# Side-chain edits in a minibinder against a carrier domain-containing protein

The target is a carrier domain-containing protein from Actinomycetes.

Target sequence: MLHSTGMTDQLMASPRSERRTVLEEIVVAEFKTALLMPDDEELPLEDSFFELGMTSLLLTMVKQRLEERLGRGISSTALFNQPTVERLTDHLASDVLADVFEAN

Starting binder sequence: SLEELLAANFEQFKEFVAEIYEAGEISPNSIFVVLDFARDALANRQTEFAPVLRKLLARFRDQIPDDAYDELSSIAEELEAI

The predicted pose of the binder on its target:
Amino acid sequence: MLHSTGMTDQLMASPRSERRTVLEEIVVAEFKTALLMPDDEELPLEDSFFELGMTSLLLTMVKQRLEERLGRGISSTALFNQPTVERLTDHLASDVLADVFEAN
Amino acid sequence: SLEELLAANFEQFKEFVAEIYEAGEISPNSIFVVLDFARDALANRQTEFAPVLRKLLARFRDQIPDDAYDELSSIAEELEAI
């Protein structure tokens, strides 16, 4: 079951030009949490999740946490076939949250 | 909970495998992902992975390098023994 959350409200409150950056920060934060990375460490956005030390179980956890925060389902095939933060963020913006990114 | 996460992980594995069947081929990236799922499944004693692994291995045998095939077969065998 999907619903609007405070996170989607926050994205819609941001100017359209800033929404991708805000979404990316959300995704990065969830990956850093799963990887136990310090907040000030740079997460490589174009490296494969698996090169960063992610496992299928950790990716499942990230998927669930992102789904909860966004109120939207995320395809497991998208997650595993687009295995970088940059590509995942692009997928979320163009597909999962297309309505949010089109809204004024 | 760990149990809910493990169940979700299995559902994701089944979805990933279904896409492999739909494509009709298994790529090197997909083999790597299947290996990662299988290793996690064994570590967590998720026996339900075994029949799915067996079917995948049988369907795509000629596209899976021997080392990956041997590891996945061994994992399936260990899960079946639980």

All structures and binding effects described here come from computation, not measurement.

## Trial 1: A8L/F32T

A8L/F32T leaves predicted affinity about level. In binder helix 1, Leu8 rests against target Gln64, which alanine only grazed, while in helix 2, Thr32 gives up phenylalanine's packing with target Phe50. The effects may cancel, or both may be small. The starting design remains the baseline, the best design so far and the one on which each trial builds.

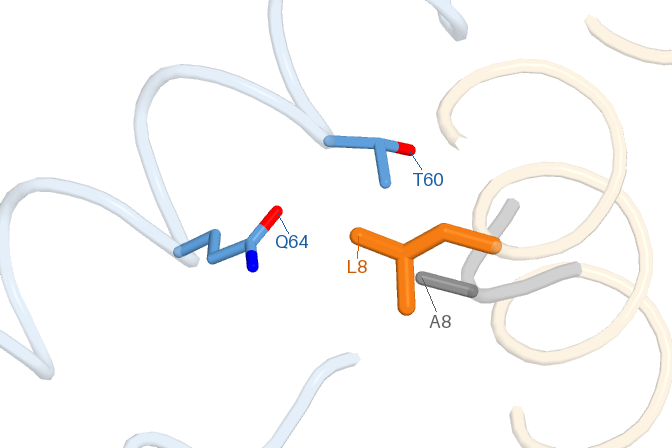
A8L, with the old side chain in gray, the new one in orange, and target Thr60 and Gln64 in blue. Only one of the repeated predictions is pictured each time, with dashes for its possible hydrogen bonds; the text counts only contacts that most of the models share.

## Trial 2: N9L/Q12V

With N9L/Q12V in helix 1, predicted affinity rises sharply. Binder Asn9 hydrogen-bonds to target Thr60 and the Ser56 backbone, and binder Gln12 to target Thr60 and Lys63. Their replacements rely on packing, Leu9 against target Ser56 and Leu57, and Val12 against target Phe80. Burying polar groups costs them their bonds to water, so nonpolar side chains may be the better bargain here, though neither edit is tested alone. Both enter the baseline.

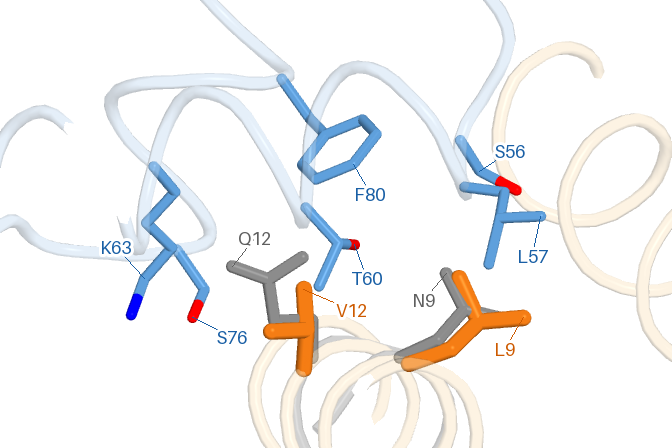
N9L/Q12V among target Ser56, Leu57, Thr60, Lys63, Ser76 and Phe80.

## Trial 3: F16N/D40I

Predicted affinity holds steady after F16N/D40I, and the baseline stays. In binder helix 1, Asn16 keeps phenylalanine's contact with target Phe80 but loses Thr77. In helix 2, Ile40 trades aspartate's hydrogen bonds to target Ser56 and Leu57 for packing against Leu57, which may offset the losses.

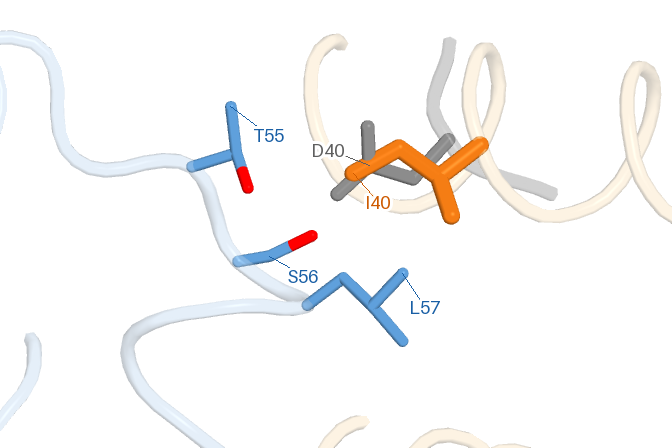
D40I beside target Thr55, Ser56 and Leu57.

## Trial 4: F37R

F37R, in helix 2, makes predicted affinity fall steeply. Binder Phe37 lies against target Ser56 and Phe80, whereas the arginine variant cannot be placed reliably on the target. A charged group is probably hard to bury where the nonpolar ring sits. The edit is dropped.

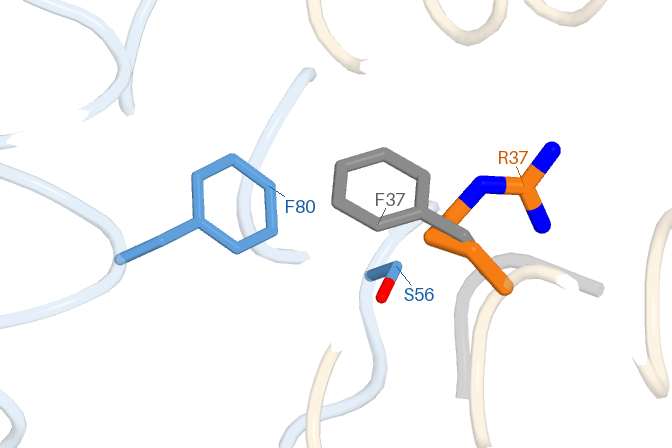
F37R with target Ser56 and Phe80.

## Trial 5: V33Y

V33Y makes little difference to predicted affinity and is not kept. Val33, in binder helix 2, touches target Phe80, and tyrosine reaches target Phe50 as well. There appears to be room for a ring, but extra contact need not bring a benefit.

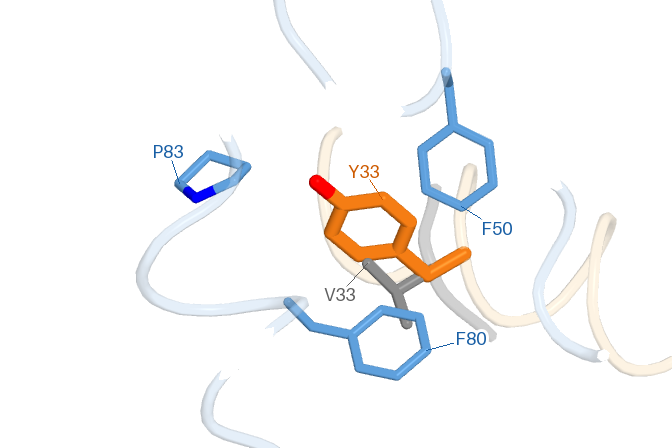
V33Y near target Phe50, Phe80 and Pro83.

## Trial 6: D40Y

Predicted affinity falls far below the baseline with D40Y. Binder Asp40 hydrogen-bonds to the target's Ser56 side chain and the backbone of Ser56 and Leu57, a natural role for a small carboxylate. Tyrosine instead bonds to target Thr55 and lies against Thr55 and Leu57. Since isoleucine is tolerated alongside F16N, the ring's bulk may matter more than the lost bonds. Aspartate stays.

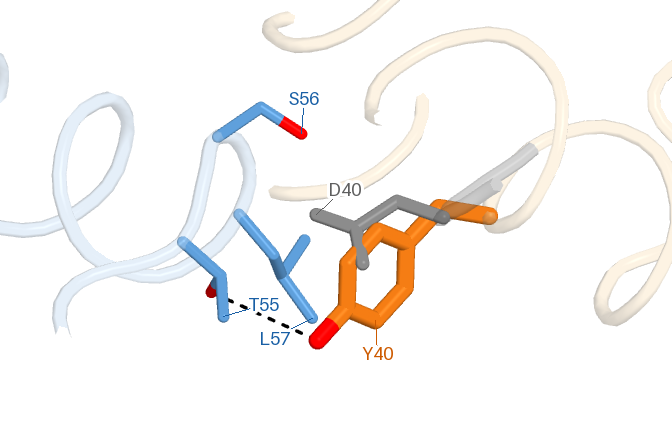
D40Y next to target Thr55, Ser56 and Leu57.

## Trial 7: L5F

L5F brings a large fall in predicted affinity and is set aside. Leu5, early in binder helix 1, nestles against the target's helical residues Leu57, Thr60 and Met61. With phenylalanine, no dependable bound arrangement emerges. Both side chains are hydrophobic, which suggests that this patch also selects for shape.

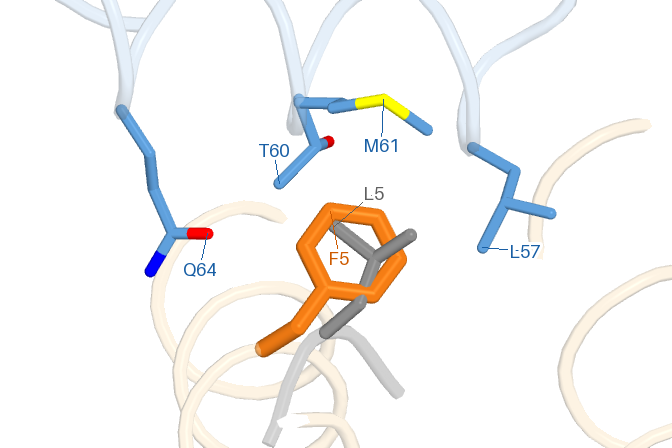
L5F with target Leu57, Thr60, Met61 and Gln64.

## Trial 8: L5R/A8Q

Under L5R/A8Q, predicted affinity falls heavily, so neither edit is kept. The modelled complex is too uncertain to show new contacts. Replacing binder Leu5 with a charge beside target Leu57 and Met61 is a plausible cause, although glutamine at the more peripheral binder position 8 could contribute.

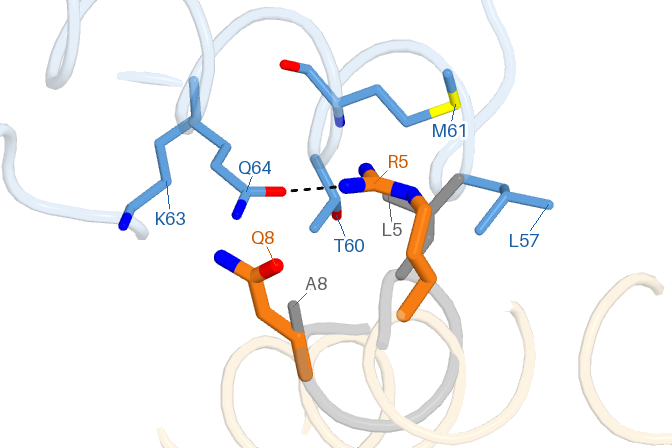
L5R/A8Q near target Leu57, Thr60, Met61, Lys63 and Gln64.

## Trial 9: V12Q/F37Q

V12Q/F37Q causes a steep fall in predicted affinity. Binder Val12 and Phe37 both lean on target Phe80. The restored Gln12 turns to target Thr60, Lys63 and Ser76, hydrogen-bonding to Thr60, while binder Gln37 only skims target Ser56 and Phe80. Binder Leu9 and Asp40 also lose some contact. Stripping nonpolar cover from the target's ring probably explains much of the fall, and the baseline is unchanged.

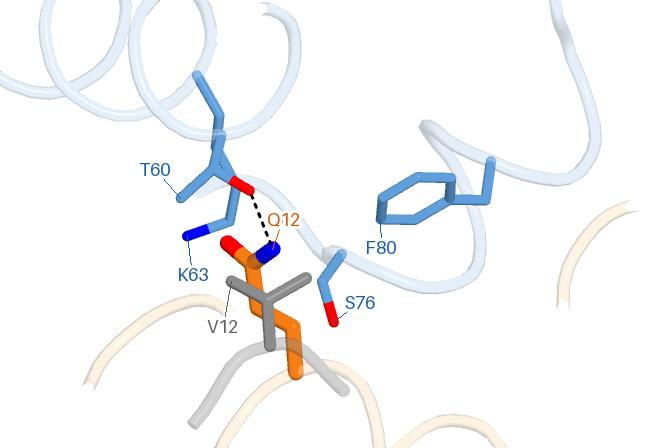
V12Q among target Thr60, Lys63, Ser76 and Phe80.

## Trial 10: L9V/F37W

With L9V/F37W, predicted affinity falls by a wide margin, and the pair is discarded. Binder Val9 keeps target Leu57 but exchanges Ser56 for Thr60. Binder Trp37 meets target Ser56 and Phe80, just as phenylalanine does. These similar contacts do not explain so large a loss, though the bigger ring or the shorter, branched valine may fit less well.

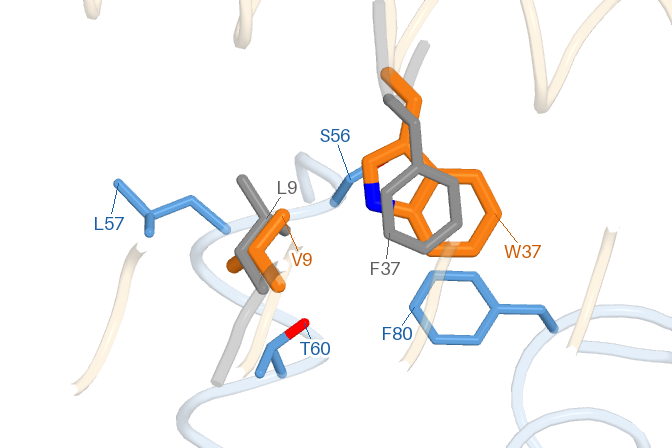
L9V/F37W with target Ser56, Leu57, Thr60 and Phe80.

## Trial 11: N29H

Predicted affinity rises with N29H, in helix 2. Binder Asn29 hydrogen-bonds to target Asn81, whereas histidine bonds to the backbone of target Phe80. Binder Val33 also gains contact with target Phe50. A bond to the relatively fixed backbone may seat this part of the helix better. His29 joins the baseline.

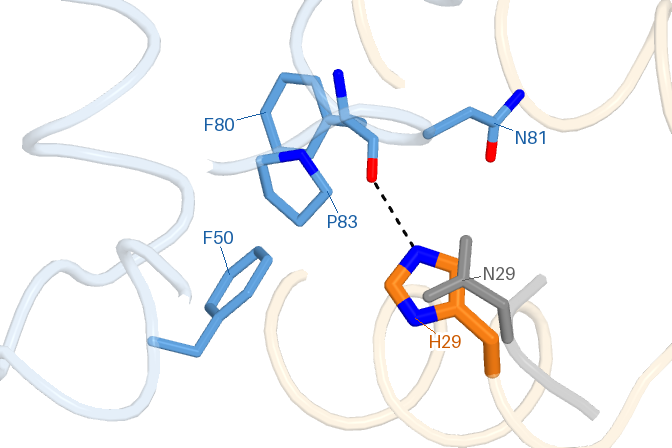
N29H beside target Phe50, Phe80, Asn81 and Pro83.

## Trial 12: L9H/F16Y

L9H/F16Y produces a rise in predicted affinity. Binder His9 preserves leucine's packing with target Ser56 and Leu57 and adds a hydrogen bond to Ser56. Binder Tyr16 keeps target Phe80, extends to Thr77 and Asn81, and hydrogen-bonds to Asn81. Elsewhere, binder Leu6 and His29 gain packing, while Val33 loses target Phe50. Each new ring seems to supply a polar bond without sacrificing packing, but their shares cannot be separated. Both are carried forward.

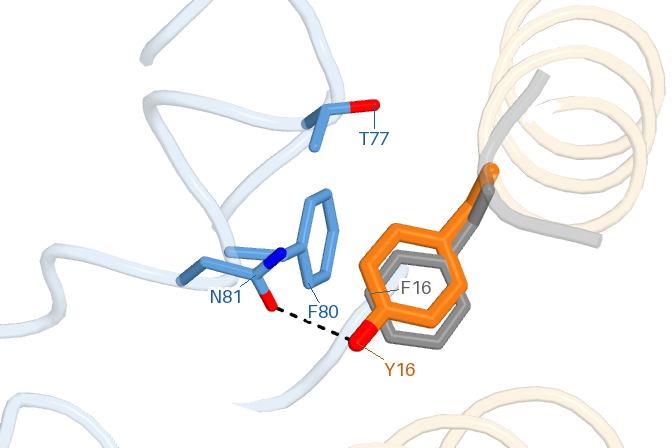
F16Y with target Thr77, Phe80 and Asn81.

## Trial 13: L5F/E15N

After L5F/E15N, both in helix 1, predicted affinity falls. Binder Phe5 touches target Leu57, Thr60 and Met61, as leucine does, but binder Leu6 loses its contact with that patch. Binder Asn15 lacks glutamate's hydrogen bond to target Ser76. Trial 7 casts suspicion on the phenylalanine, though the lost bond may also count. Neither edit is retained.

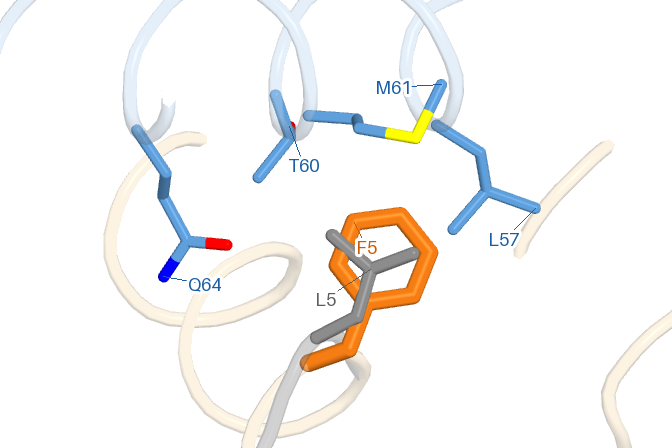
L5F near target Leu57, Thr60, Met61 and Gln64.

## Trial 14: Y16H/E19H

Predicted affinity falls with Y16H/E19H, and the baseline stands. Binder His16 still meets target Thr77 and Phe80, but leaves Asn81 and bonds to the Ser76 backbone. Further along binder helix 1, His19 rests on target Thr77 as glutamate does. Losing target Asn81 is the visible cost, but the contacts alone cannot say which edit is responsible.

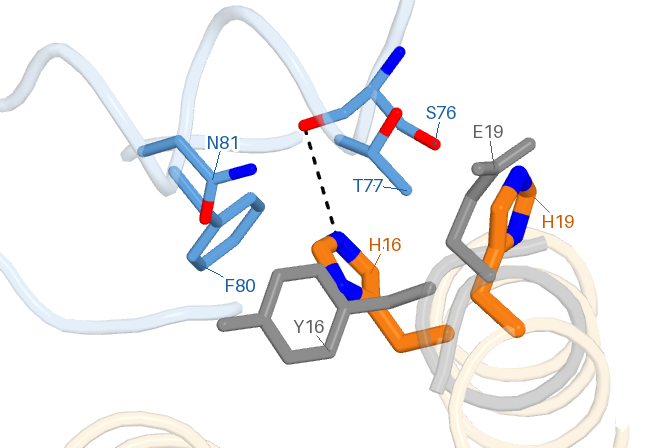
Y16H/E19H beside target Ser76, Thr77, Phe80 and Asn81.

## Trial 15: A7E/I82Q

A7E/I82Q leaves predicted affinity essentially unchanged and is not adopted. Binder position 7 lies in helix 1 and position 82 in the terminal loop. Neither makes lasting contact with the target before or after, which probably explains why added polarity matters so little.

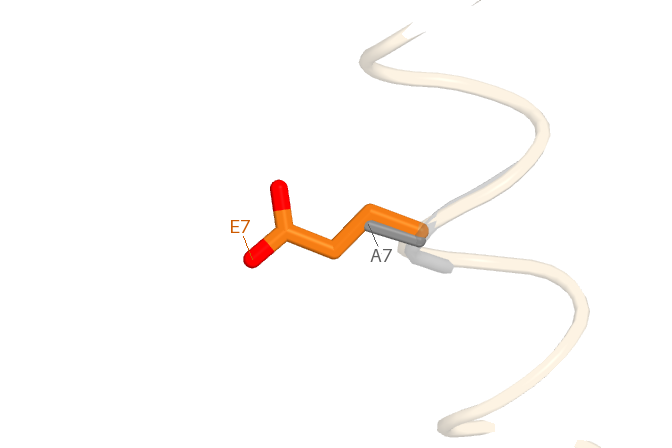
A7E, with no target residue near enough to draw.

## Trial 16: H9Y

With H9Y, predicted affinity falls sharply. Tyrosine keeps the packing with target Ser56 and Leu57 and adds Thr60, but loses histidine's hydrogen bond to Ser56. Binder Leu5, Val12 and Asp36 lose their packing with target Thr60, Lys63 and Thr55, respectively, although His29 and Asp36 find new contacts. Leucine serves well here without that bond, so crowding by the larger ring is a likely factor. Histidine stays.

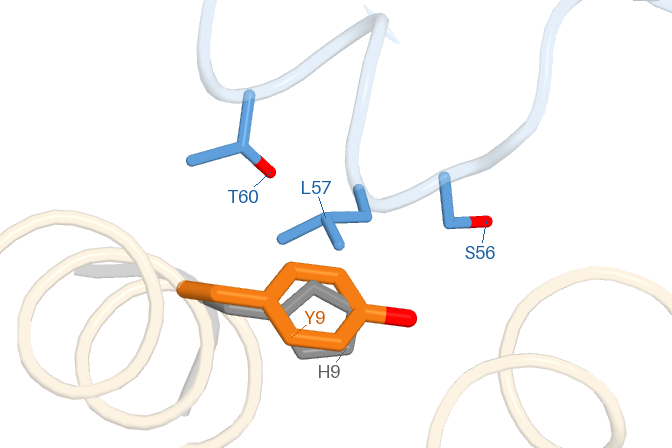
H9Y with target Ser56, Leu57 and Thr60.

## Trial 17: A8R/E15D

Predicted affinity hardly moves with A8R/E15D, so the baseline holds. Binder Arg8 makes fuller contact with target Thr60 than alanine does, but brings its positive charge near target Lys63. The shorter binder Asp15 loses the hydrogen bond to target Ser76, suggesting that this bond is dispensable, at least in this pairing.

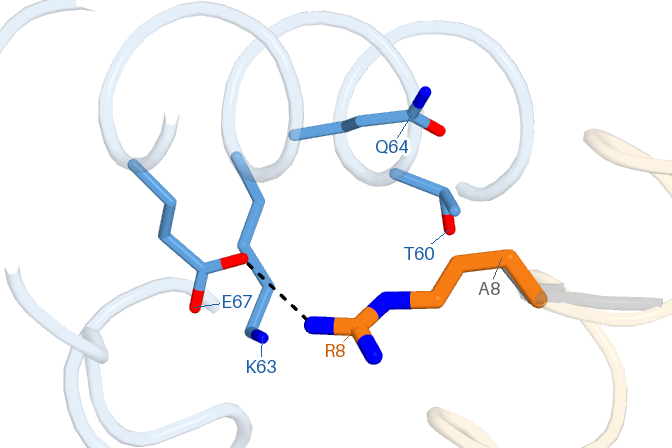
A8R near target Thr60, Lys63, Gln64 and Glu67.

## Trial 18: F37Y

F37Y leads to a large fall in predicted affinity and is rejected. The ring still lies against target Ser56 and Phe80, but binder Val12 loses its packing with target Phe80, and binder Tyr16 its packing with target Asn81. The added hydroxyl finds no hydrogen-bond partner on the target and may disturb a snug, nonpolar site.

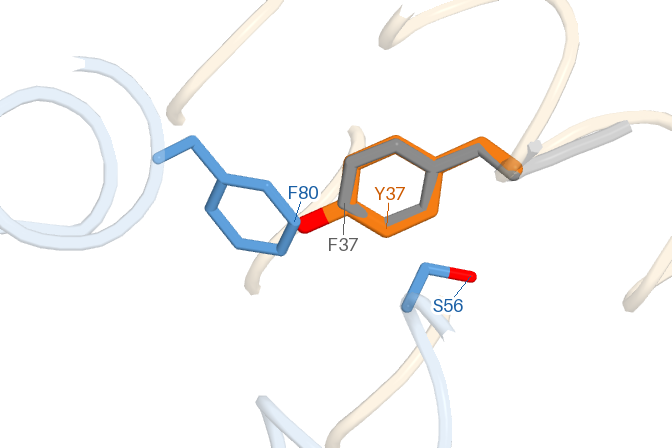
F37Y beside target Ser56 and Phe80.

## Trial 19: Y16Q/D40M

With Y16Q/D40M, predicted affinity stays about the same. Binder Gln16 keeps target Phe80 and bonds to Ser76, giving up Thr77 and Asn81. Binder Met40 replaces aspartate's hydrogen bonds with packing against target Thr55 and Leu57. Binder Glu19 gains a bond to target Thr77, and binder Val33 regains target Phe50, which may compensate. The pair is not carried forward.

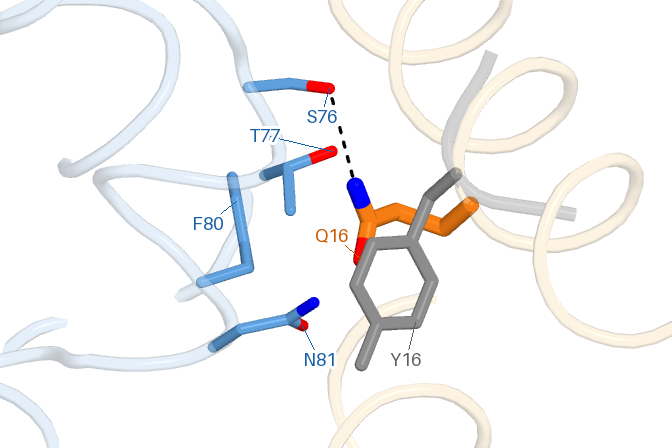
Y16Q among target Ser76, Thr77, Phe80 and Asn81.

## The resulting design

The best design overall is that of trial 12. It differs from the start by N9H/Q12V/F16Y/N29H, with much higher predicted affinity and a confidently modelled interface.

Final binder sequence: SLEELLAAHFEVFKEYVAEIYEAGEISPHSIFVVLDFARDALANRQTEFAPVLRKLLARFRDQIPDDAYDELSSIAEELEAI

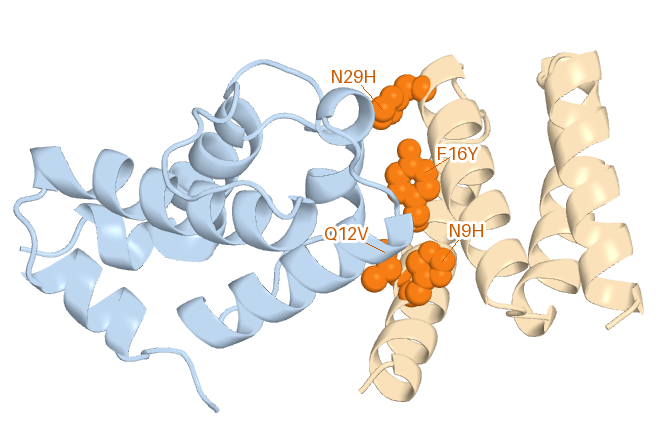
The whole final complex, with the target in pale blue, the binder in pale orange, and the side chains changed by N9H/Q12V/F16Y/N29H as orange spheres.

## What this target wants from a binder

The predictions favor closely fitted packing on two target patches. Around target Phe80, binder Val12, Tyr16, Val33 and Phe37 provide the cover. Position 37 appears to need phenylalanine, since even tyrosine is costly. Around target Leu57, Thr60 and Met61, binder Leu5 is preferred to an aromatic or charged residue, with Leu6 alongside.

Polar groups are favored where they also pack: binder His9 at target Ser56, binder Tyr16 at target Asn81, and binder His29 at the backbone of target Phe80. Binder Asp36 and Asp40 supply hydrogen bonds around target Ser56, although isoleucine and methionine are tolerated at position 40 in paired edits. Binder positions 8, 15, 32 and 33 look more permissive, and 7 and 82 lie off the interface.

The predictions argue against tyrosine at binder positions 9, 37 and 40, against phenylalanine or arginine at 5, and against polar replacements at 12 and 37 that uncover target Phe80.